User: What surface does the binder cover on this GNAT family N-acetyltransferase from Streptomyces?

Target sequence: MDLTALRLEAAAGPTGPALLLRPWTATDAPALVETYRDAVLRRWTGGAVDDEASAAGWVREQERGRATGERFAFAVVERRPDGTEGALAGHVVLKRPVAGAPGAEVGYWTAGHARGRGVAPRALDALVDWAFAAFAEDGLTRLELLHQQDNTASCRVAEKTGFALTGLLPAAPPAFPLAGHLHTVVRAAQQEDREAARQEGRKADRRGDRET

Starting minibinder: MKRKLEAIAEIIFRWLEKLLRYYRNNGNPDAKLLSKRKFEEDGKTYVEMRIEVDGEEYEYLYEVGEIDGFV

Predicted structure:
């Protein structure tokens, strides 16, 4: 698998354009700086990017993780109507530091301008489908999403993507004053849920076509 | 059973490592891990992490079996 050429796609949704998921590159640094000016992003990610130097460092960390096979981070970019790359809309990542492990962690964020347009759930669905397919023979059976309890946006994304709430993580005051959420999706259950959703969408499309 | 408790303990450690990163990224770049251990006592499994943030120590000690719903 050529990890430097790996690209994923998510179809346009009712609330936004198609998405391209591609590796982060050094040329993304200016857009990353602009994105991290958003207070909501900084609150939930801890504000690691302040300028182009720290943005470039952040991108190099993603590149190193991909080179070692331990971290597969994607810039989520909107597609323009002509198919070219538009605005940076977010980030999704698979974290798998132990080869052969049955579990791995996912993470994501959405750029401020792109919120409310289904970016996170669409991008995360694409990442999940890819991860289970790519690492099935390497034993991957489960993906985990962890977030602080009061991050209700993350809870909604988990619900939309089939990440069931499977546990509570302990509070760690003062910084983490509330319990965290552990959401999990299991490969067999994920495949069944997505197949059911595809069949339901097919029925709706056929009715719409016939009436119009 | 023992494999499930080890998996849960590892998830808790990853959660607490996010806490340490949060401190480092929010004004405390020198925040550091003092100790990290998993141990058994009176038939129960515990996870402990101790960190130092701006000269102050925090100890996080949890019984692993108190978290329902883990698979």
């Amino acid at each position: 698998m050529d990890l430097t050429a790996l690209r994923l796609e998510a179809a346009a949704g009712p609330t936004g354009p198609a998405l391209l998921l591609r590796p982060w590159t050094a040329t993304d640094a200016p857009a990353l700086v602009e994105t991290y000016r958003d207070a909501v992003l900084r609150r939930w990610t801890g504000g690691a990017v302040d300028d182009e130097a720290s943005a470039a460092g952040w991108v190099r960390e993603q590149e190193r993780g991909r080179a070692t096979g331990e971290r597969f981070a994607f810039a989520v970019v909107e597609r323009r109507p002509d198919g070219t790359e538009g605005a940076l809309a977010g980030h999704v990542v698979l974290k798998r530091p132990v080869a052969g492990a049955p579990g791995a962690e996912v993470g994501y964020w959405t750029a401020g301008h792109a919120r409310g347009r289904g970016v996170a759930p669409r991008a995360l669905d694409a990442l999940v489908d890819w991860a289970f397919a790519a690492f099935a023979e390497d034993g991957l059976t489960r993906l985990e999403l962890l977030h602080q309890q009061d991050n209700t946006a993350s809870c909604r994304v988990a619900e939309k993507t089939g990440f069931a709430l499977t546990g509570l993580l302990p509070a760690a005051p003062p910084a983490f004053p509330l319990a965290g959420h552990l959401h999990t999706v299991v490969r067999a259950a994920q495949q069944e849920d997505r197949e059911a959703a595809r069949q339901e969408g097919r029925k709706a499309d056929r009715r719409g076509d016939r009436e119009t | 059973m023992k494999r499930k408790l080890e998996a849960i303990a590892e998830i808790i450690f990853r959660w607490l490592e996010k806490l340490l990163r949060y401190y480092r990224n929010n004004g405390n770049p020198d925040a550091k891990l003092l100790s990290k251990r998993k141990f058994e006592e009176d038939g129960k499994t515990y996870v402990e992490m101790r960190i130092e943030v701006d000269g102050e120590e925090y100890e996080y000690l949890y019984e692993v079996g108190e978290i329902d719903g883990f698979v």

Model: It covers a proline-rich target loop, Pro170 to Phe176, and neighbouring strands bearing Glu105, Glu144, Leu146 and Leu182. The binder's first helix lies across them, flanked by its third strand and tail. All structures and binding effects here are inferred by computation, not observed.

User: What do binder edits Leu19Ala, in the helix, and Gly69Asp, in the tail, do?

Model: They are predicted to be neutral. Ala19 loses the target's Ala172 but still meets Phe176, and Asp69 makes no lasting contact. The starting design remains the template.

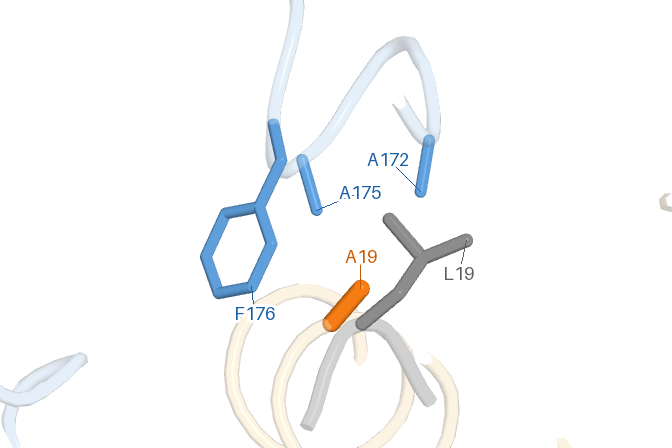
Leu19Ala near target Ala172 and Phe176, with the old side chain gray, the new orange and the target blue. The close-ups each come from a single predicted structure, whose polar contacts are dashed; the text follows the consensus of the predictions, so the two can differ.

User: And Ile11Phe with Leu19His?

Model: This design is predicted to bind worse. Phe11 keeps isoleucine's target partners, Glu144 and Leu182, while His19 adds a hydrogen bond to Ala172's backbone. These contacts don't explain the decline.

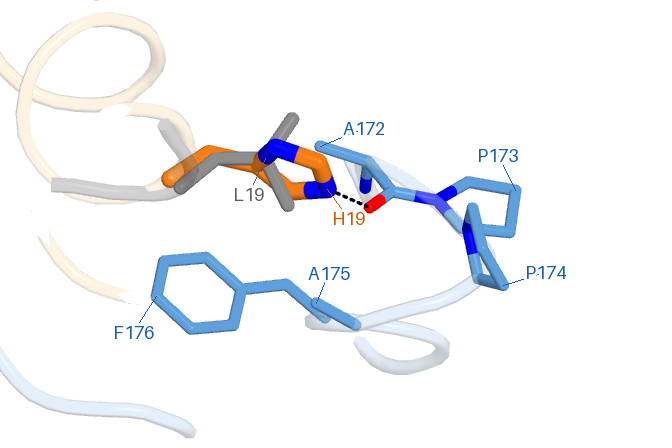
Leu19His beside target Ala172 to Phe176.

User: What about Leu19Ile with Tyr62Trp, in the third strand?

Model: The pair is predicted to be neutral. Isoleucine rests against target Ala172 and Phe176, as leucine does. Tryptophan stays on Pro170 but loses tyrosine's hydrogen bond to Ala171's backbone.

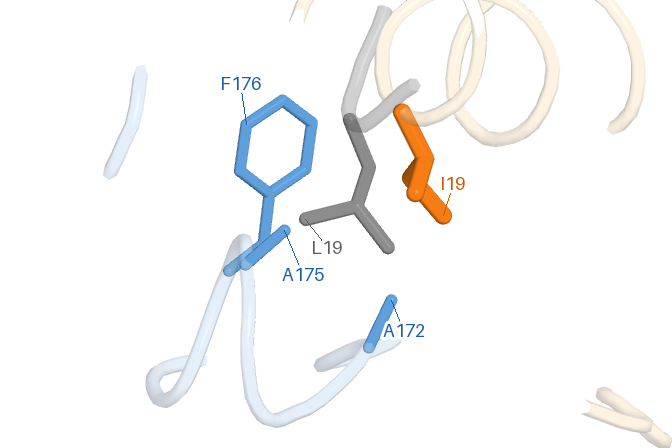
Leu19Ile near target Ala172 and Phe176.

User: Tyr23Glu, further along the helix?

Model: It is predicted to be neutral. Glutamate still touches target Ala175, so the ring seems dispensable. The binder's Tyr22 trades Ala175 for Thr45 and a hydrogen bond to Arg43's backbone.

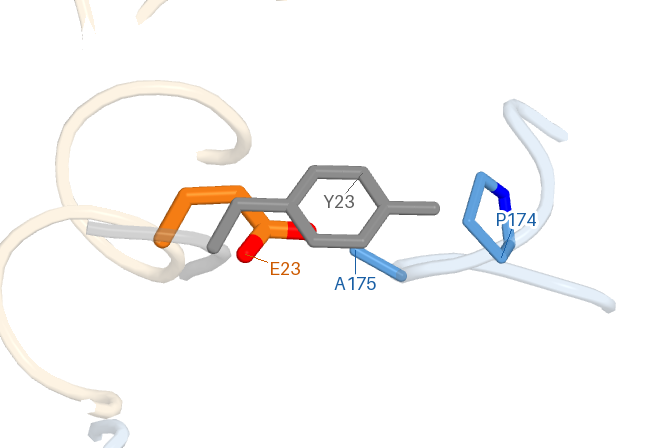
Tyr23Glu beside target Pro174 and Ala175.

User: Tyr62His alone?

Model: Binding is predicted to be unchanged. The smaller ring still covers target Pro170, and the lost hydrogen bond to Ala171 appears to matter little.

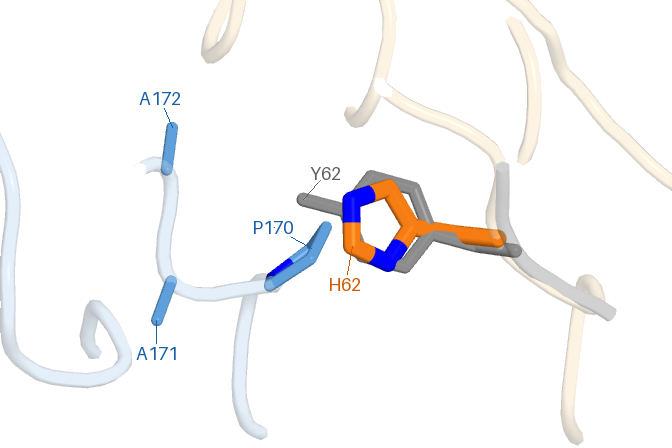
Tyr62His near target Pro170 and Ala171.

User: Glu41Lys, in the first strand, with Gly69Lys?

Model: These are predicted to be neutral. Position 41 is clear of the target either way, and Lys69 loses glycine's faint contact with Thr166 and Gly167.

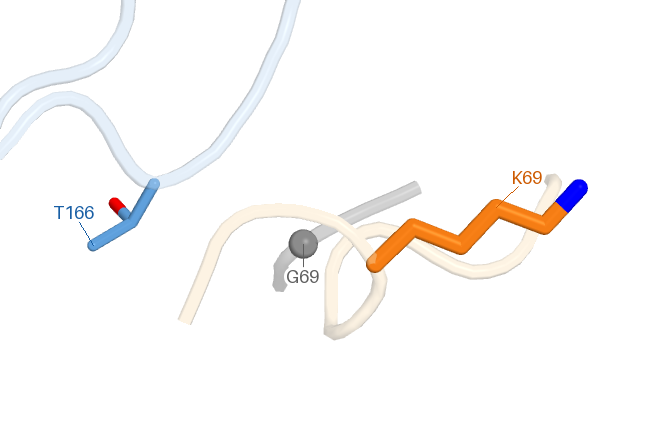
Gly69Lys near target Thr166.

User: Lys18His, in the helix, with Tyr62His?

Model: This design is predicted to bind better and becomes the template. Since Tyr62His alone is neutral, Lys18His is the likely cause. Lysine forms a salt bridge with target Glu105 and touches Leu146, but lies near the positive Lys95. Histidine, mostly uncharged, hydrogen-bonds to Glu105, plausibly keeping a polar partner without the repulsion.

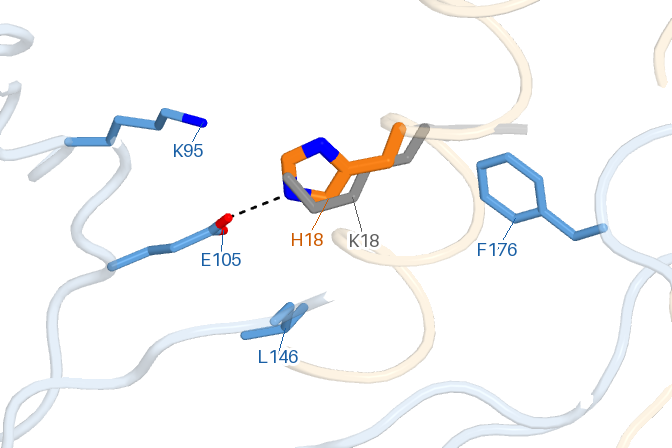
Lys18His among target Lys95, Glu105, Leu146 and Phe176.

User: Leu16Thr with His18Leu?

Model: Together they are predicted to be deleterious. Leu18 touches target Leu146 but cannot hydrogen-bond to Glu105, and Thr16 loses a marginal contact with Ala172. The missing bond may be responsible, though Thr16 could also destabilize the helix.

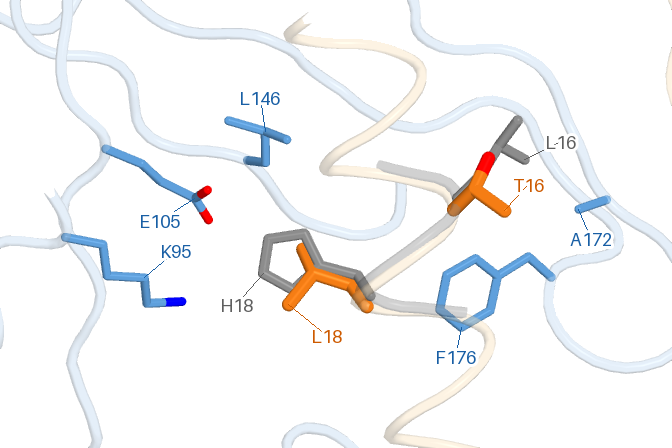
His18Leu and Leu16Thr near target Lys95, Glu105, Leu146 and Ala172.

User: Ile67Tyr, in the tail?

Model: The edit is predicted to be beneficial and joins the template. Isoleucine only grazes the target, whereas tyrosine lies against Thr166, Gly167 and Leu182 and hydrogen-bonds to Leu168's backbone. A longer ring with a polar tip seems to suit this mix of nonpolar surface and exposed backbone.

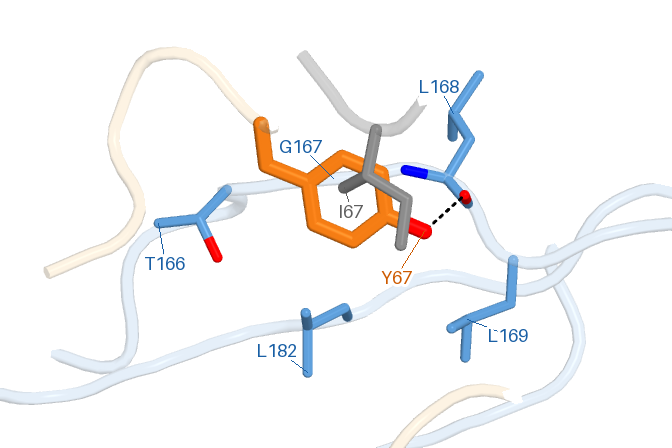
Ile67Tyr beside target Thr166 to Leu169 and Leu182.

User: His62Asn with Val71Thr, at the binder's C-terminus?

Model: The design is predicted to bind worse. Asn62 still touches target Pro170, but without a ring to stack on it. Thr71 loses the hydrogen bond from Val71's backbone to Arg142. Either could contribute.

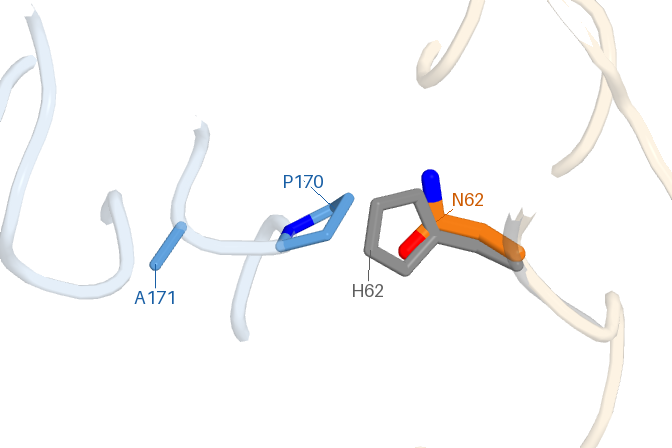
His62Asn near target Pro170 and Ala171.

User: Arg14Lys, in the helix, with Val71Asp?

Model: These are predicted to be deleterious. Arginine's broad charged group bridges target Glu105 and Glu144, while lysine reaches only Glu144. Asp71 loses the bond to Arg142, and the binder's Tyr67 shifts to Pro170, so the cause is uncertain.

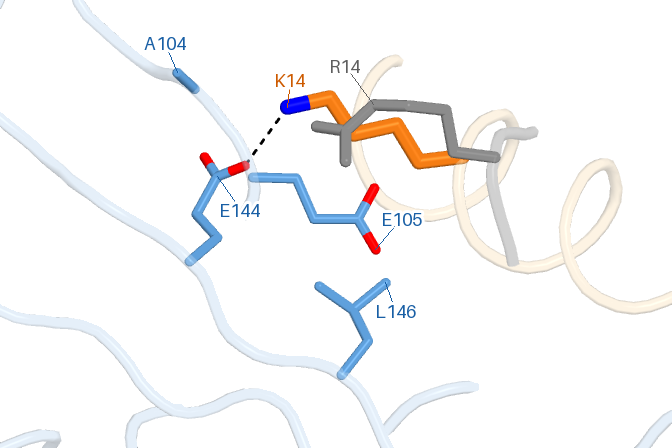
Arg14Lys near target Glu105 and Glu144.

User: Tyr67Asn with Phe70Arg?

Model: The resulting design is predicted to bind worse. Asn67 has no stable target contact. Arg70 makes a backbone hydrogen bond with Thr166 but gives up phenylalanine's packing against Arg142, Leu182 and Thr184. Removing both rings probably leaves this patch poorly covered.

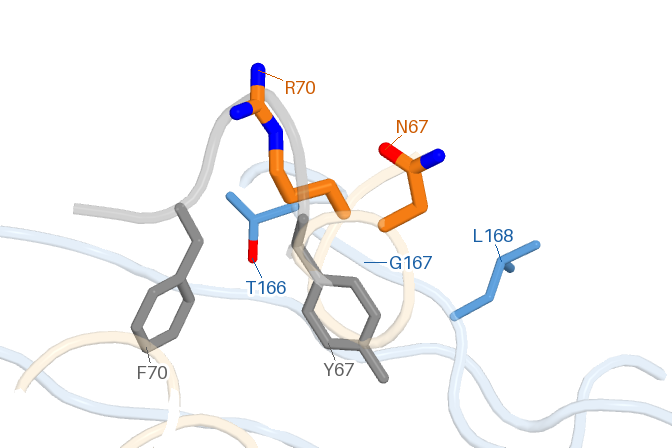
Phe70Arg and Tyr67Asn near target Thr166 to Leu168, with the old binder overlaid on the new pose.

User: Leu19Ala together with Tyr23Glu?

Model: The combination is predicted to be beneficial and becomes the template. Ala19 gives up target Ala172 but keeps Phe176, while Glu23 adds Pro174 and a hydrogen bond to Ala175's backbone. The binder's Tyr22 gains Trp44 and a bond to Arg43's backbone, while Tyr67 loses its hold on Gly167, Leu168 and Leu182.

Smaller side chains may let the helix settle better. Each edit appears in a neutral design on the starting template, so the gain may need both, or the edits adopted since.

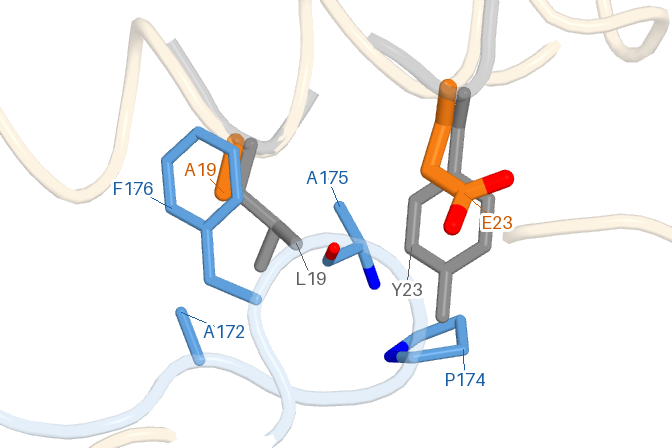
Leu19Ala and Tyr23Glu beside target Ala172, Pro174, Ala175 and Phe176.

User: Ala7Ile, early in the helix, with Lys38Ile, in the first strand?

Model: They are predicted to be neutral. Ile7, like alanine, only brushes target Arg142, and position 38 stays off the interface.

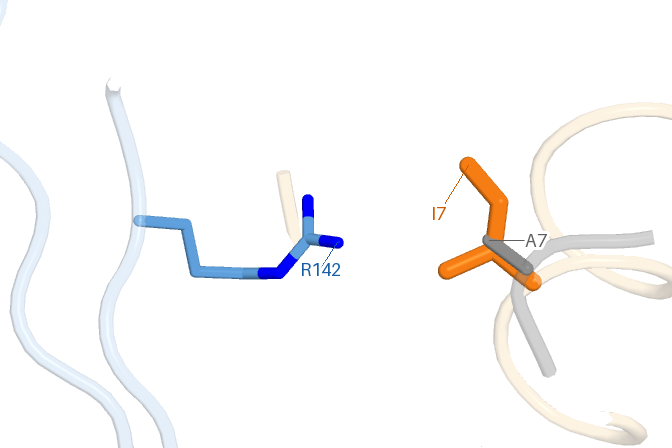
Ala7Ile near target Arg142.

User: Gly69Leu?

Model: It is predicted to be neutral. Leucine gains target Gly167, Leu169 and Leu182, but the binder's Phe70 loses Gly167 and Leu168. The neighbours may simply be trading surface.

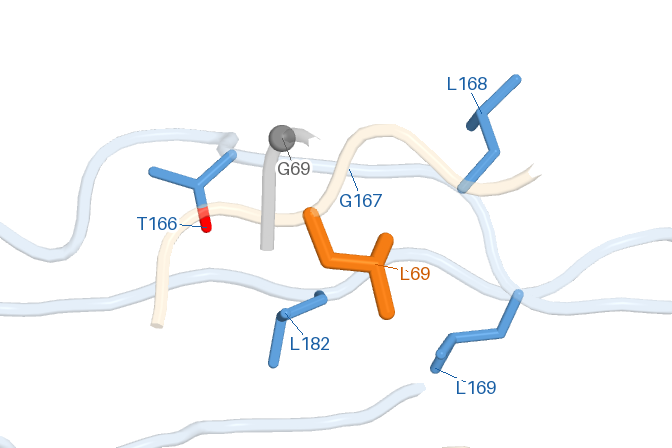
Gly69Leu beside target Thr166 to Leu169 and Leu182.

User: Ala7Ile by itself?

Model: Binding is predicted to stay about the same. The extra bulk leaves contact with target Arg142 marginal.

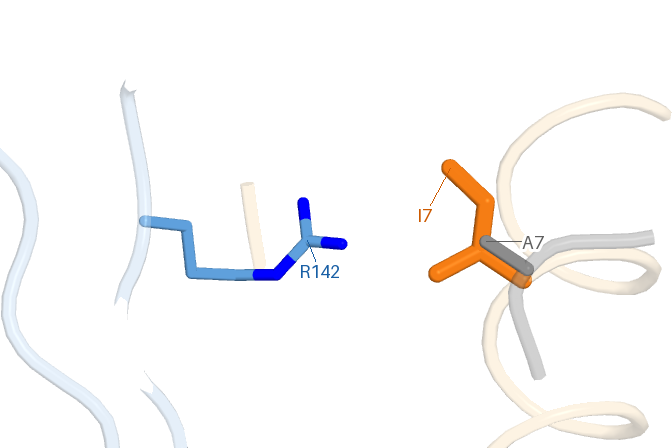
Ala7Ile beside target Arg142.

User: Leu16Gly with Phe70Tyr?

Model: This design is predicted to bind worse. Tyr70 keeps target Leu182 but moves from Gly167, Leu168 and Leu169 to Arg142 and Thr184. Gly16 loses the slight touch on Ala172, and glycine tends to destabilize helices. Neither effect is isolated.

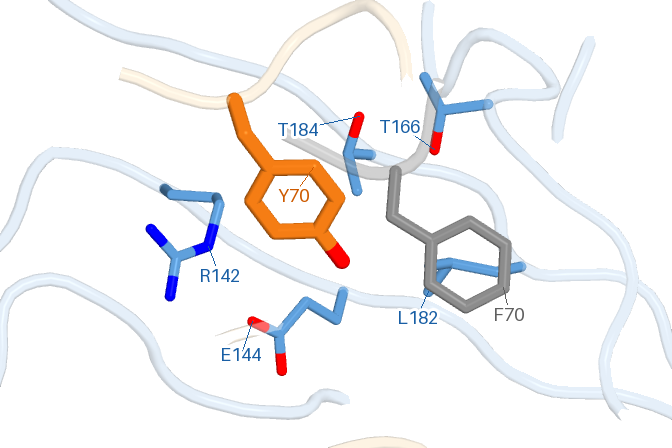
Phe70Tyr near target Arg142, Leu182 and Thr184, with the old binder overlaid on the new pose.

User: Which design is best overall?

Model: The template carrying Lys18His, Leu19Ala, Tyr23Glu, Tyr62His and Ile67Tyr. It is predicted to bind far better than the start, with a confidently modelled interface.

Final sequence: MKRKLEAIAEIIFRWLEHALRYERNNGNPDAKLLSKRKFEEDGKTYVEMRIEVDGEEYEYLHEVGEYDGFV

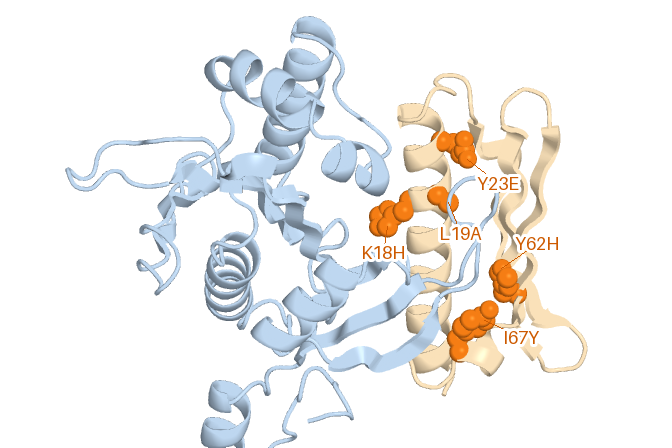
The final complex, with the target pale blue, the binder pale orange and changed side chains as orange spheres.

User: What does this target want from a binder?

Model: The predictions favor a helix with Arg14 bridging target Glu105 and Glu144, and a mostly uncharged hydrogen-bonding residue, His18, facing Glu105. Ile11 covers Leu182, Trp15 nestles among Leu146, Leu169, Pro170 and Phe176, and Tyr22 reaches Arg43 to Gly46, though Trp15 and Tyr22 are never varied. Ala19 with Glu23 suits the proline-rich loop, which also takes the binder's rings at 58, 60 and 62. In the tail, aromatic Tyr67 and Phe70 are favored, ending up against target Pro170 and the Leu182 patch respectively. Binder positions 7, 38, 41 and 69 seem tolerant.

The predictions argue against a positive charge at binder position 18, near target Lys95. More tentatively, because the evidence comes from paired edits, they disfavor leucine at 18, lysine at 14, Phe11 with His19, losing the rings at 62, 67 or 70, tyrosine at 70, and replacing Leu16 or Val71 with small or polar residues.